# Designing an antibody Fv against a Nonomuraea NUDIX protein

The target was a NUDIX domain-containing protein from Nonomuraea.

Target sequence: MPGSAGALVFVGGQALLLWRDPSGWEIPLGEIGPGEDAQVAAARHVEEQTGWRPGPLQPLIRVRSAGDDHAIFVANRASPGAEERRTMWVPVLRVQELIDEQAITSATTTAALLYQLADLLQVRAVH

Starting Fv, numbered sequentially along each chain: VH: EVQLVESGGGLVQPGGSLRLSCAASGFDIYGSSMHWVRQAPGKGLEWVAGIKALRGRFYYADSVKGRFTISADTSKNTAYLQMNSLRAEDTAVYYCARPNHHSPFSLAYWGQGTLVTVSS VL: DIQMTQSPSSLSASVGDRVTITCRASQDLQNVLAWYQQKPGKAPKLLISWATRLQSGVPSRFSGSGSGTDFTLTISSLQPEDFATYYCQQTISRPNTFGQGTKVEIK

All structures and binding outcomes here were computational predictions, and none was measured.

## The VL loops

The first design combined VL p.Arg53Met in CDR-L2 + VL p.Thr91Tyr in CDR-L3. Neither old residue had assignable contacts, because the starting Fv could not be placed reliably on the target. The pair appeared to impair predicted binding. Placement remained uncertain, leaving no structural explanation, and the starting Fv stayed the working design.

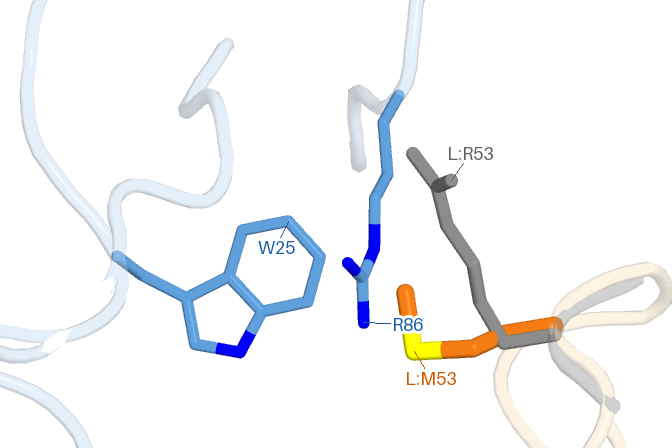
VL p.Arg53Met near target Trp25 and Arg86, with the old binder superposed on the new pose, the old side chain gray, the new one orange and target residues blue. Here and below, any dashes link polar atoms that lie close in one sampled model; the text counts only contacts that most of the models share.

Next came VL p.Asn31Val in CDR-L1 + VL p.Thr91Glu, again at positions without known contacts. Set against the working design, this variant was predicted to be an inferior binder. It too lacked a dependable pose from which to infer a reason, and it was dropped.

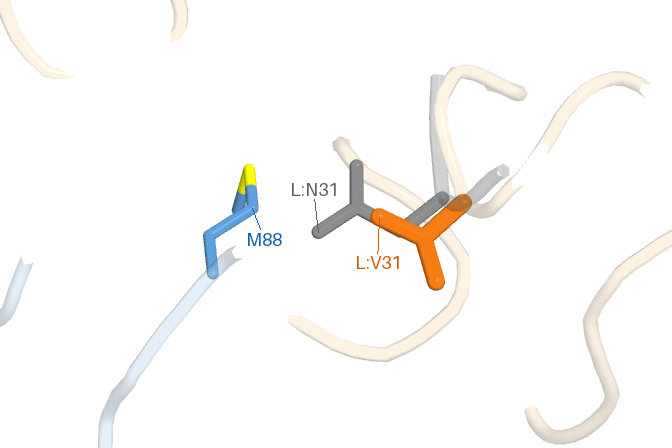
VL p.Asn31Val near target Met88, with the old binder superposed on the new pose.

## CDR-H1 and CDR-H3

VH p.Ser32Phe in CDR-H1 + VH p.His101Arg in CDR-H3 changed two more residues with no established partners. Predicted affinity improved greatly, and this became the working design. A credible pose emerged in which VH Arg101 lay against target Trp19 and Gln102 and hydrogen-bonded to the backbone of target Pro22, Ser23 and Gln102. VH Phe32 only grazed target Glu101 and Gln102. Arginine's long arm and multiple hydrogen-bond donors probably anchored the loop, although the two replacements were not tested separately.

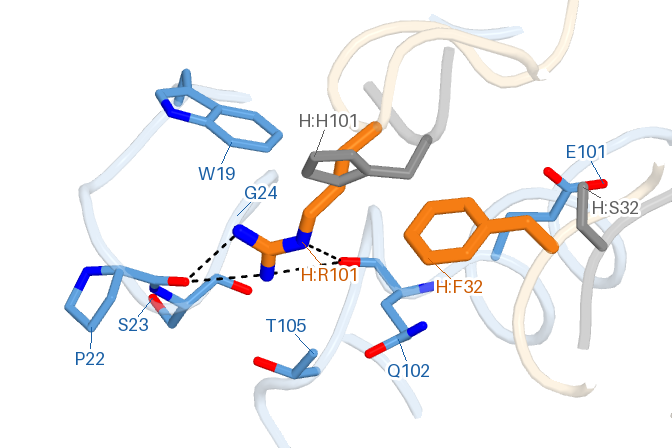
VH p.Ser32Phe + VH p.His101Arg with target Trp19, Pro22, Ser23, Gly24, Glu101, Gln102 and Thr105.

VH p.Arg101Gly + VL p.Arg94Gly removed two arginines. The first made the contacts just described, while the second, in CDR-L3, formed a salt bridge with target Glu97 but sat near the like-charged target Arg94. With these replacements, predicted affinity fell sharply. The pose became unreliable, plausibly because glycine could replace neither arginine's contacts and also loosened the loops. Neither replacement was kept.

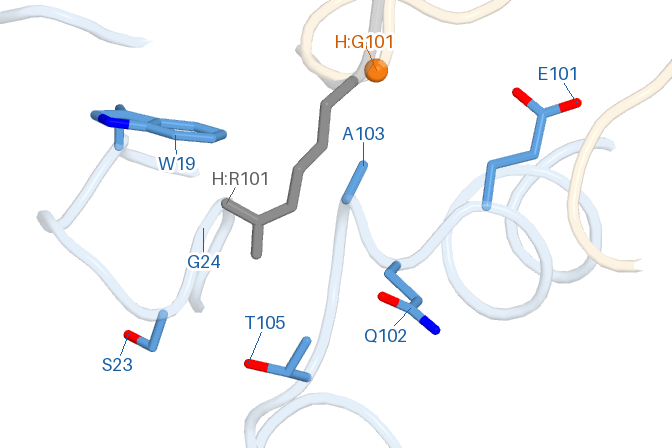
VH p.Arg101Gly near target Trp19, Ser23, Gly24, Glu101, Gln102 and Ala103.

VH p.Arg101Ser + VL p.Asn31Leu changed the same VH arginine along with an asparagine that hydrogen-bonded to the backbone of target Trp89. The pair appeared to impair predicted binding severely and was discarded. Again no trustworthy pose remained. Serine was probably too short to span the arginine's partners, and leucine's side chain cannot form hydrogen bonds.

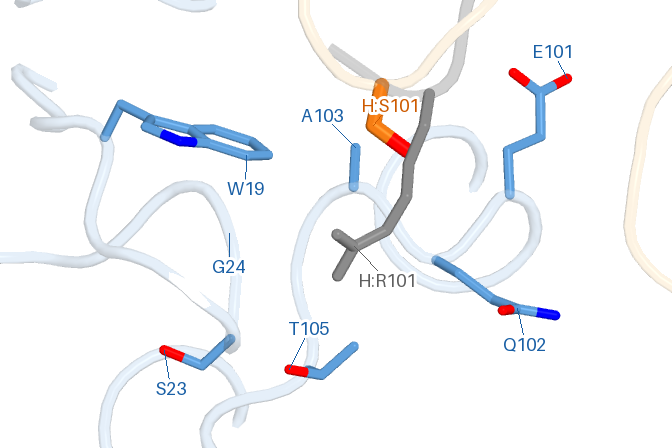
VH p.Arg101Ser near target Trp19, Ser23, Gly24, Glu101, Gln102 and Ala103.

## Along the target's acidic helix

In VH p.Arg55Ser + VH p.Pro99Asn, the old CDR-H2 arginine had rested on target Asp100 and formed a salt bridge with it, while the CDR-H3 proline had just brushed target Glu101. Against the working design, predicted binding proved inferior, so both old residues stayed. VH Ser55 hydrogen-bonded to target Asp100, and VH Asn99 packed against and hydrogen-bonded to target Glu101. These neutral contacts may not have repaid the lost charge pair and proline's rigidity. Several hydrogen bonds elsewhere also disappeared.

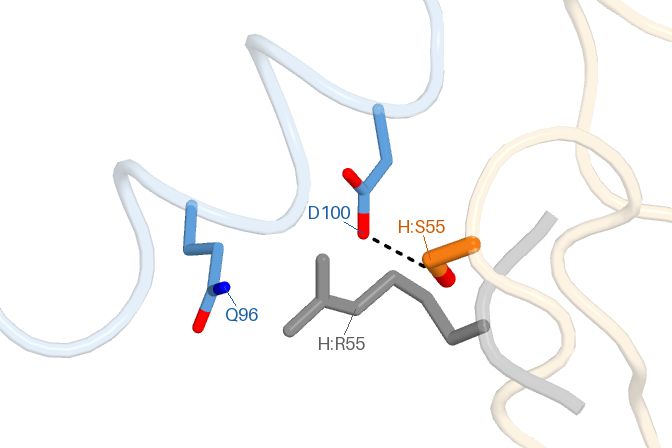
VH p.Arg55Ser with target Gln96 and Asp100.

VH p.Arg101Asn + VH p.Phe105Trp altered the arginine beside target Trp19 and a CDR-H3 phenylalanine nestled against target Arg94, Glu97 and Leu98. Predicted affinity declined, and the variant was set aside. VH Trp105 kept those contacts, reached target Pro91 and hydrogen-bonded to target Glu97, but the salt bridge from VL Arg94 to that glutamate vanished. VH Asn101 bonded to target Trp25 and Gln102 while missing Pro22 and Ser23. Its shorter reach, or crowding by tryptophan, could have explained the decline.

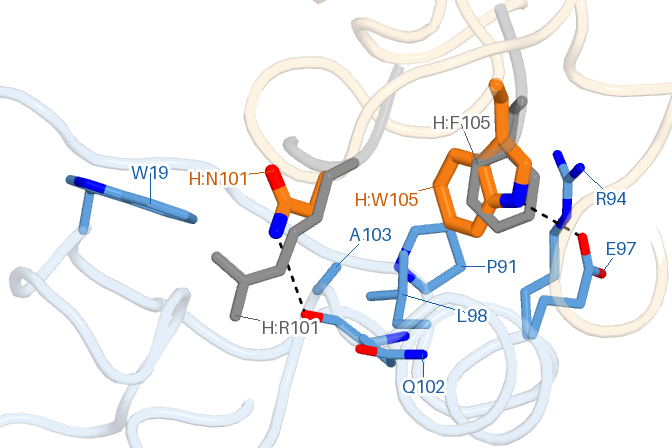
VH p.Arg101Asn + VH p.Phe105Trp with target Trp19, Pro91, Arg94, Glu97, Leu98, Gln102 and Ala103.

## Around target Arg94 and Arg86

VL p.Val32Glu replaced a CDR-L1 valine that made only glancing contact with target Pro91 and Arg94. With this single replacement, predicted affinity rose, and it entered the working design. VL Glu32 formed a salt bridge with target Arg94, while CDR-H3 gained packing against target Trp25 and Ala103. The likely lesson was that an underused hydrophobic position beside a positive charge was better filled by an acid.

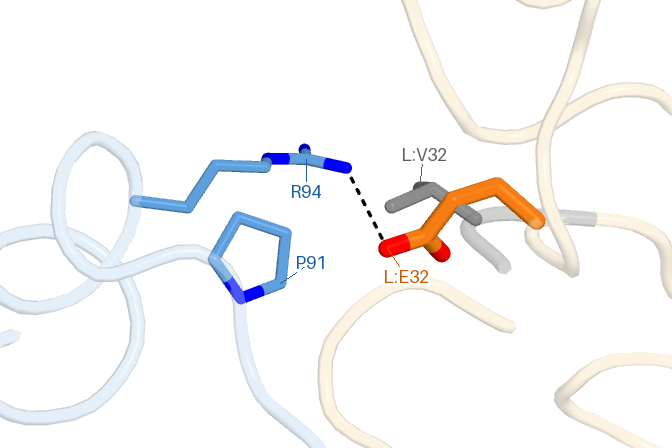
VL p.Val32Glu with target Pro91 and Arg94.

VH p.His102Glu + VL p.Arg53Tyr followed. The histidine had leaned on target Trp19 and Trp25, bonding to the latter through its own backbone, and the arginine had hydrogen-bonded to the backbone of target Thr87. The pair appeared to improve predicted binding, and both were carried forward. VH Glu102 retained the Trp19 contact and backbone bond and added a salt bridge with target Arg86. VL Tyr53 spread across target Trp25, Arg86 and Met88. Either the better charge match or the aromatic packing could have been responsible.

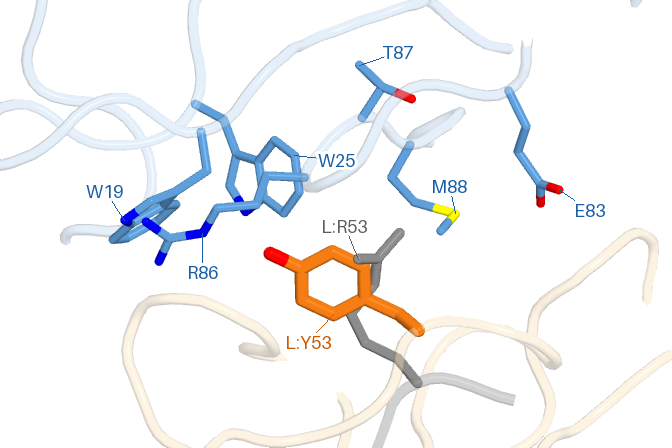
VL p.Arg53Tyr with target Trp19, Trp25, Glu83, Arg86, Thr87 and Met88.

## CDR-H3 and its neighbouring loops

VH p.Leu54Lys + VH p.Phe105Leu changed a CDR-H2 leucine resting on target Asp100 and the phenylalanine, which by now covered target Pro91, Arg94, Glu97 and Leu98. Compared with the working design, the variant's predicted binding was inferior, and it was not adopted. VH Lys54 found no stable partner despite the nearby acid, and VH Leu105 reached only target Arg94 and Glu97. Reduced packing at both sites was a plausible cause.

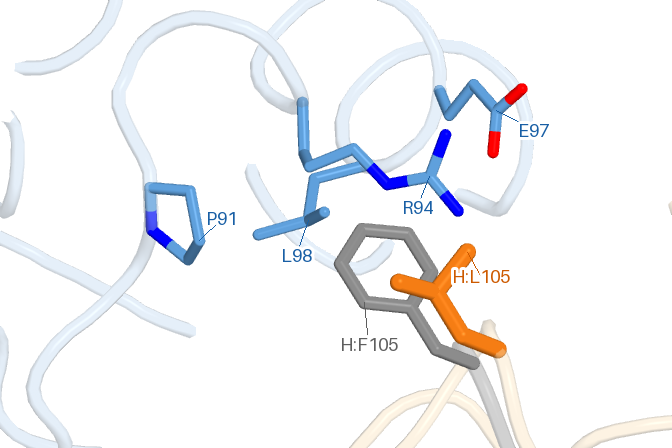
VH p.Phe105Leu with target Pro91, Arg94, Glu97 and Leu98.

VH p.Phe105Leu + VL p.Asn31Leu paired the same phenylalanine replacement with that of an asparagine now hydrogen-bonded to target Gln14 as well as the Trp89 backbone. Predicted affinity declined steeply, and the working design stood. VH Leu105 contacted only target Arg94, while VL Leu31 lost both bonds and scarcely met target Gln14. Because this drop exceeded the preceding one, losing VL Asn31 probably cost more than losing VH Leu54, at least alongside VH Leu105.

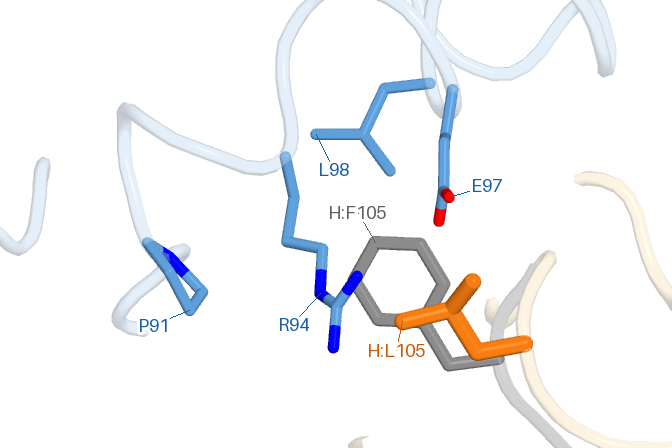
VH p.Phe105Leu with target Pro91, Arg94, Glu97 and Leu98.

VH p.Glu102Tyr + VH p.Phe105Tyr put tyrosines in place of the glutamate paired with target Arg86 and the phenylalanine spanning target Pro91, Arg94, Glu97 and Leu98. With them, predicted affinity fell markedly, so neither was retained. VH Tyr102 packed against target Trp19 and Trp25 but could not supply the salt bridge. VH Tyr105 hydrogen-bonded to target Glu97 yet left Pro91 and Leu98. CDR-H1 also lost backbone hydrogen bonds, suggesting that the disturbance spread beyond the two sites.

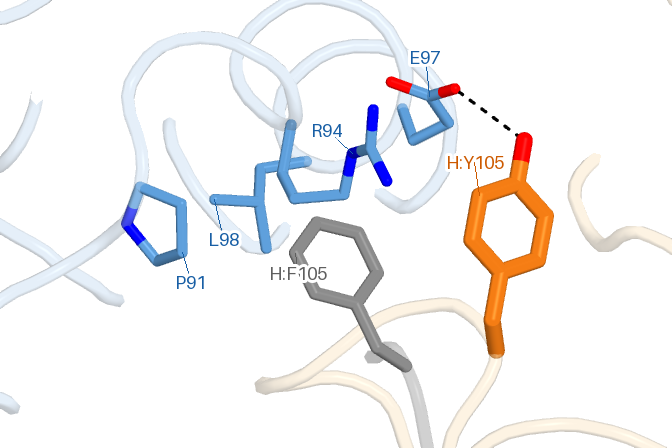
VH p.Phe105Tyr with target Pro91, Arg94, Glu97 and Leu98.

VH p.Arg101Tyr + VL p.Glu32Leu replaced the arginine bonded to the target backbone and the glutamate paired with target Arg94. The combination appeared to impair predicted binding greatly and was dropped. VH Tyr101 still lay against target Trp19 and Gln102 but made none of the backbone bonds, and VL Leu32 exchanged the salt bridge for contact with target Pro91. Packing alone seemed a poor substitute for these polar interactions.

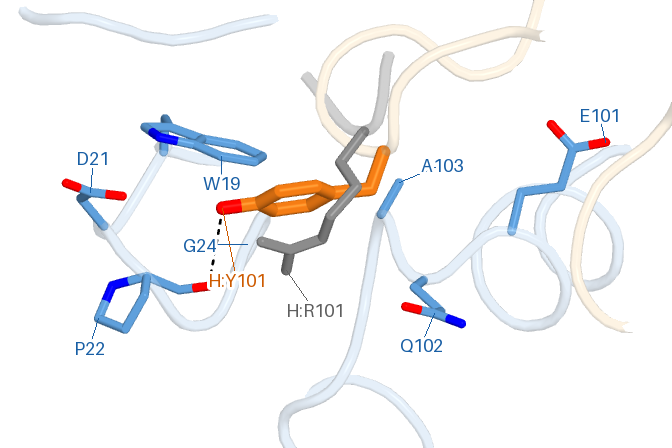
VH p.Arg101Tyr with target Trp19, Asp21, Pro22, Gly24, Glu101, Gln102 and Ala103.

VH p.Phe105Lys + VL p.Thr91Val changed the phenylalanine spanning target Pro91 and Leu98 and a threonine whose backbone hydrogen-bonded to target Arg94. Set against the working design, predicted binding was far inferior, and both replacements were rejected. VH Lys105 formed a salt bridge with target Glu97, but gave up the hydrophobic contacts and brought positive charge close to target Arg94. VL Val91 made no lasting contact. Repulsion and lost packing may have outweighed the new bridge.

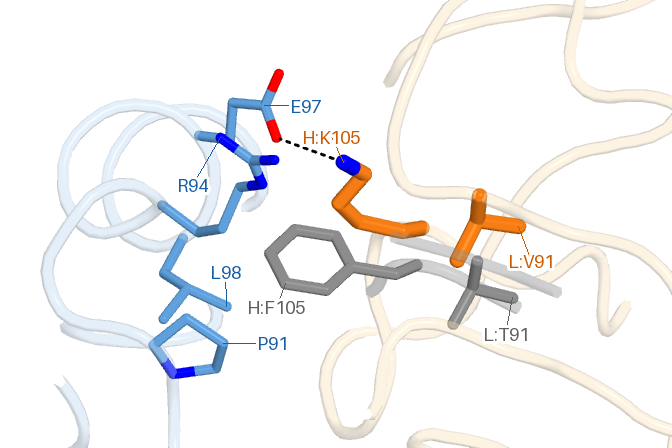
VH p.Phe105Lys + VL p.Thr91Val with target Pro91, Arg94, Glu97 and Leu98.

## The whole interface

The best design carried VH p.Ser32Phe + VH p.His101Arg + VH p.His102Glu + VL p.Val32Glu + VL p.Arg53Tyr. It had a confidently modelled interface and was predicted to bind far better than the starting Fv.

Final sequence: VH: EVQLVESGGGLVQPGGSLRLSCAASGFDIYGFSMHWVRQAPGKGLEWVAGIKALRGRFYYADSVKGRFTISADTSKNTAYLQMNSLRAEDTAVYYCARPNRESPFSLAYWGQGTLVTVSS VL: DIQMTQSPSSLSASVGDRVTITCRASQDLQNELAWYQQKPGKAPKLLISWATYLQSGVPSRFSGSGSGTDFTLTISSLQPEDFATYYCQQTISRPNTFGQGTKVEIK

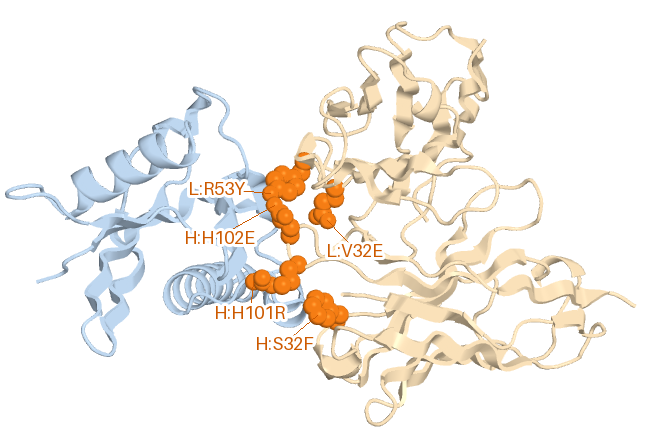
The final complex, with the target pale blue, the binder pale orange and side chains that differ from the start shown as orange spheres.

The predictions favored a long hydrogen-bond donor, arginine, at VH 101 to reach the target backbone at Pro22, Ser23 and Gln102. They favored complementary charges as well: VL Glu32 and VH Glu102 facing target Arg94 and Arg86, and VH Lys52, VH Arg55 and VL Arg94 facing target Glu97 and Asp100. Aromatic rings covered the less polar surface, with VH Phe105 over target Pro91 and Leu98, and VL Trp50 and Tyr53 over target Trp25 and Met88. VL Asn31 supplied hydrogen bonds to target Gln14 and Trp89.

The predictions argued against shortening VH Arg101 or making it aromatic, putting hydrophobic residues at VL 31 or 32, giving up existing salt bridges, and exchanging VH Phe105 for leucine, tyrosine, tryptophan or lysine. Only VL p.Val32Glu was tested alone, so the other preferences remained inferences from paired replacements and modelled contacts.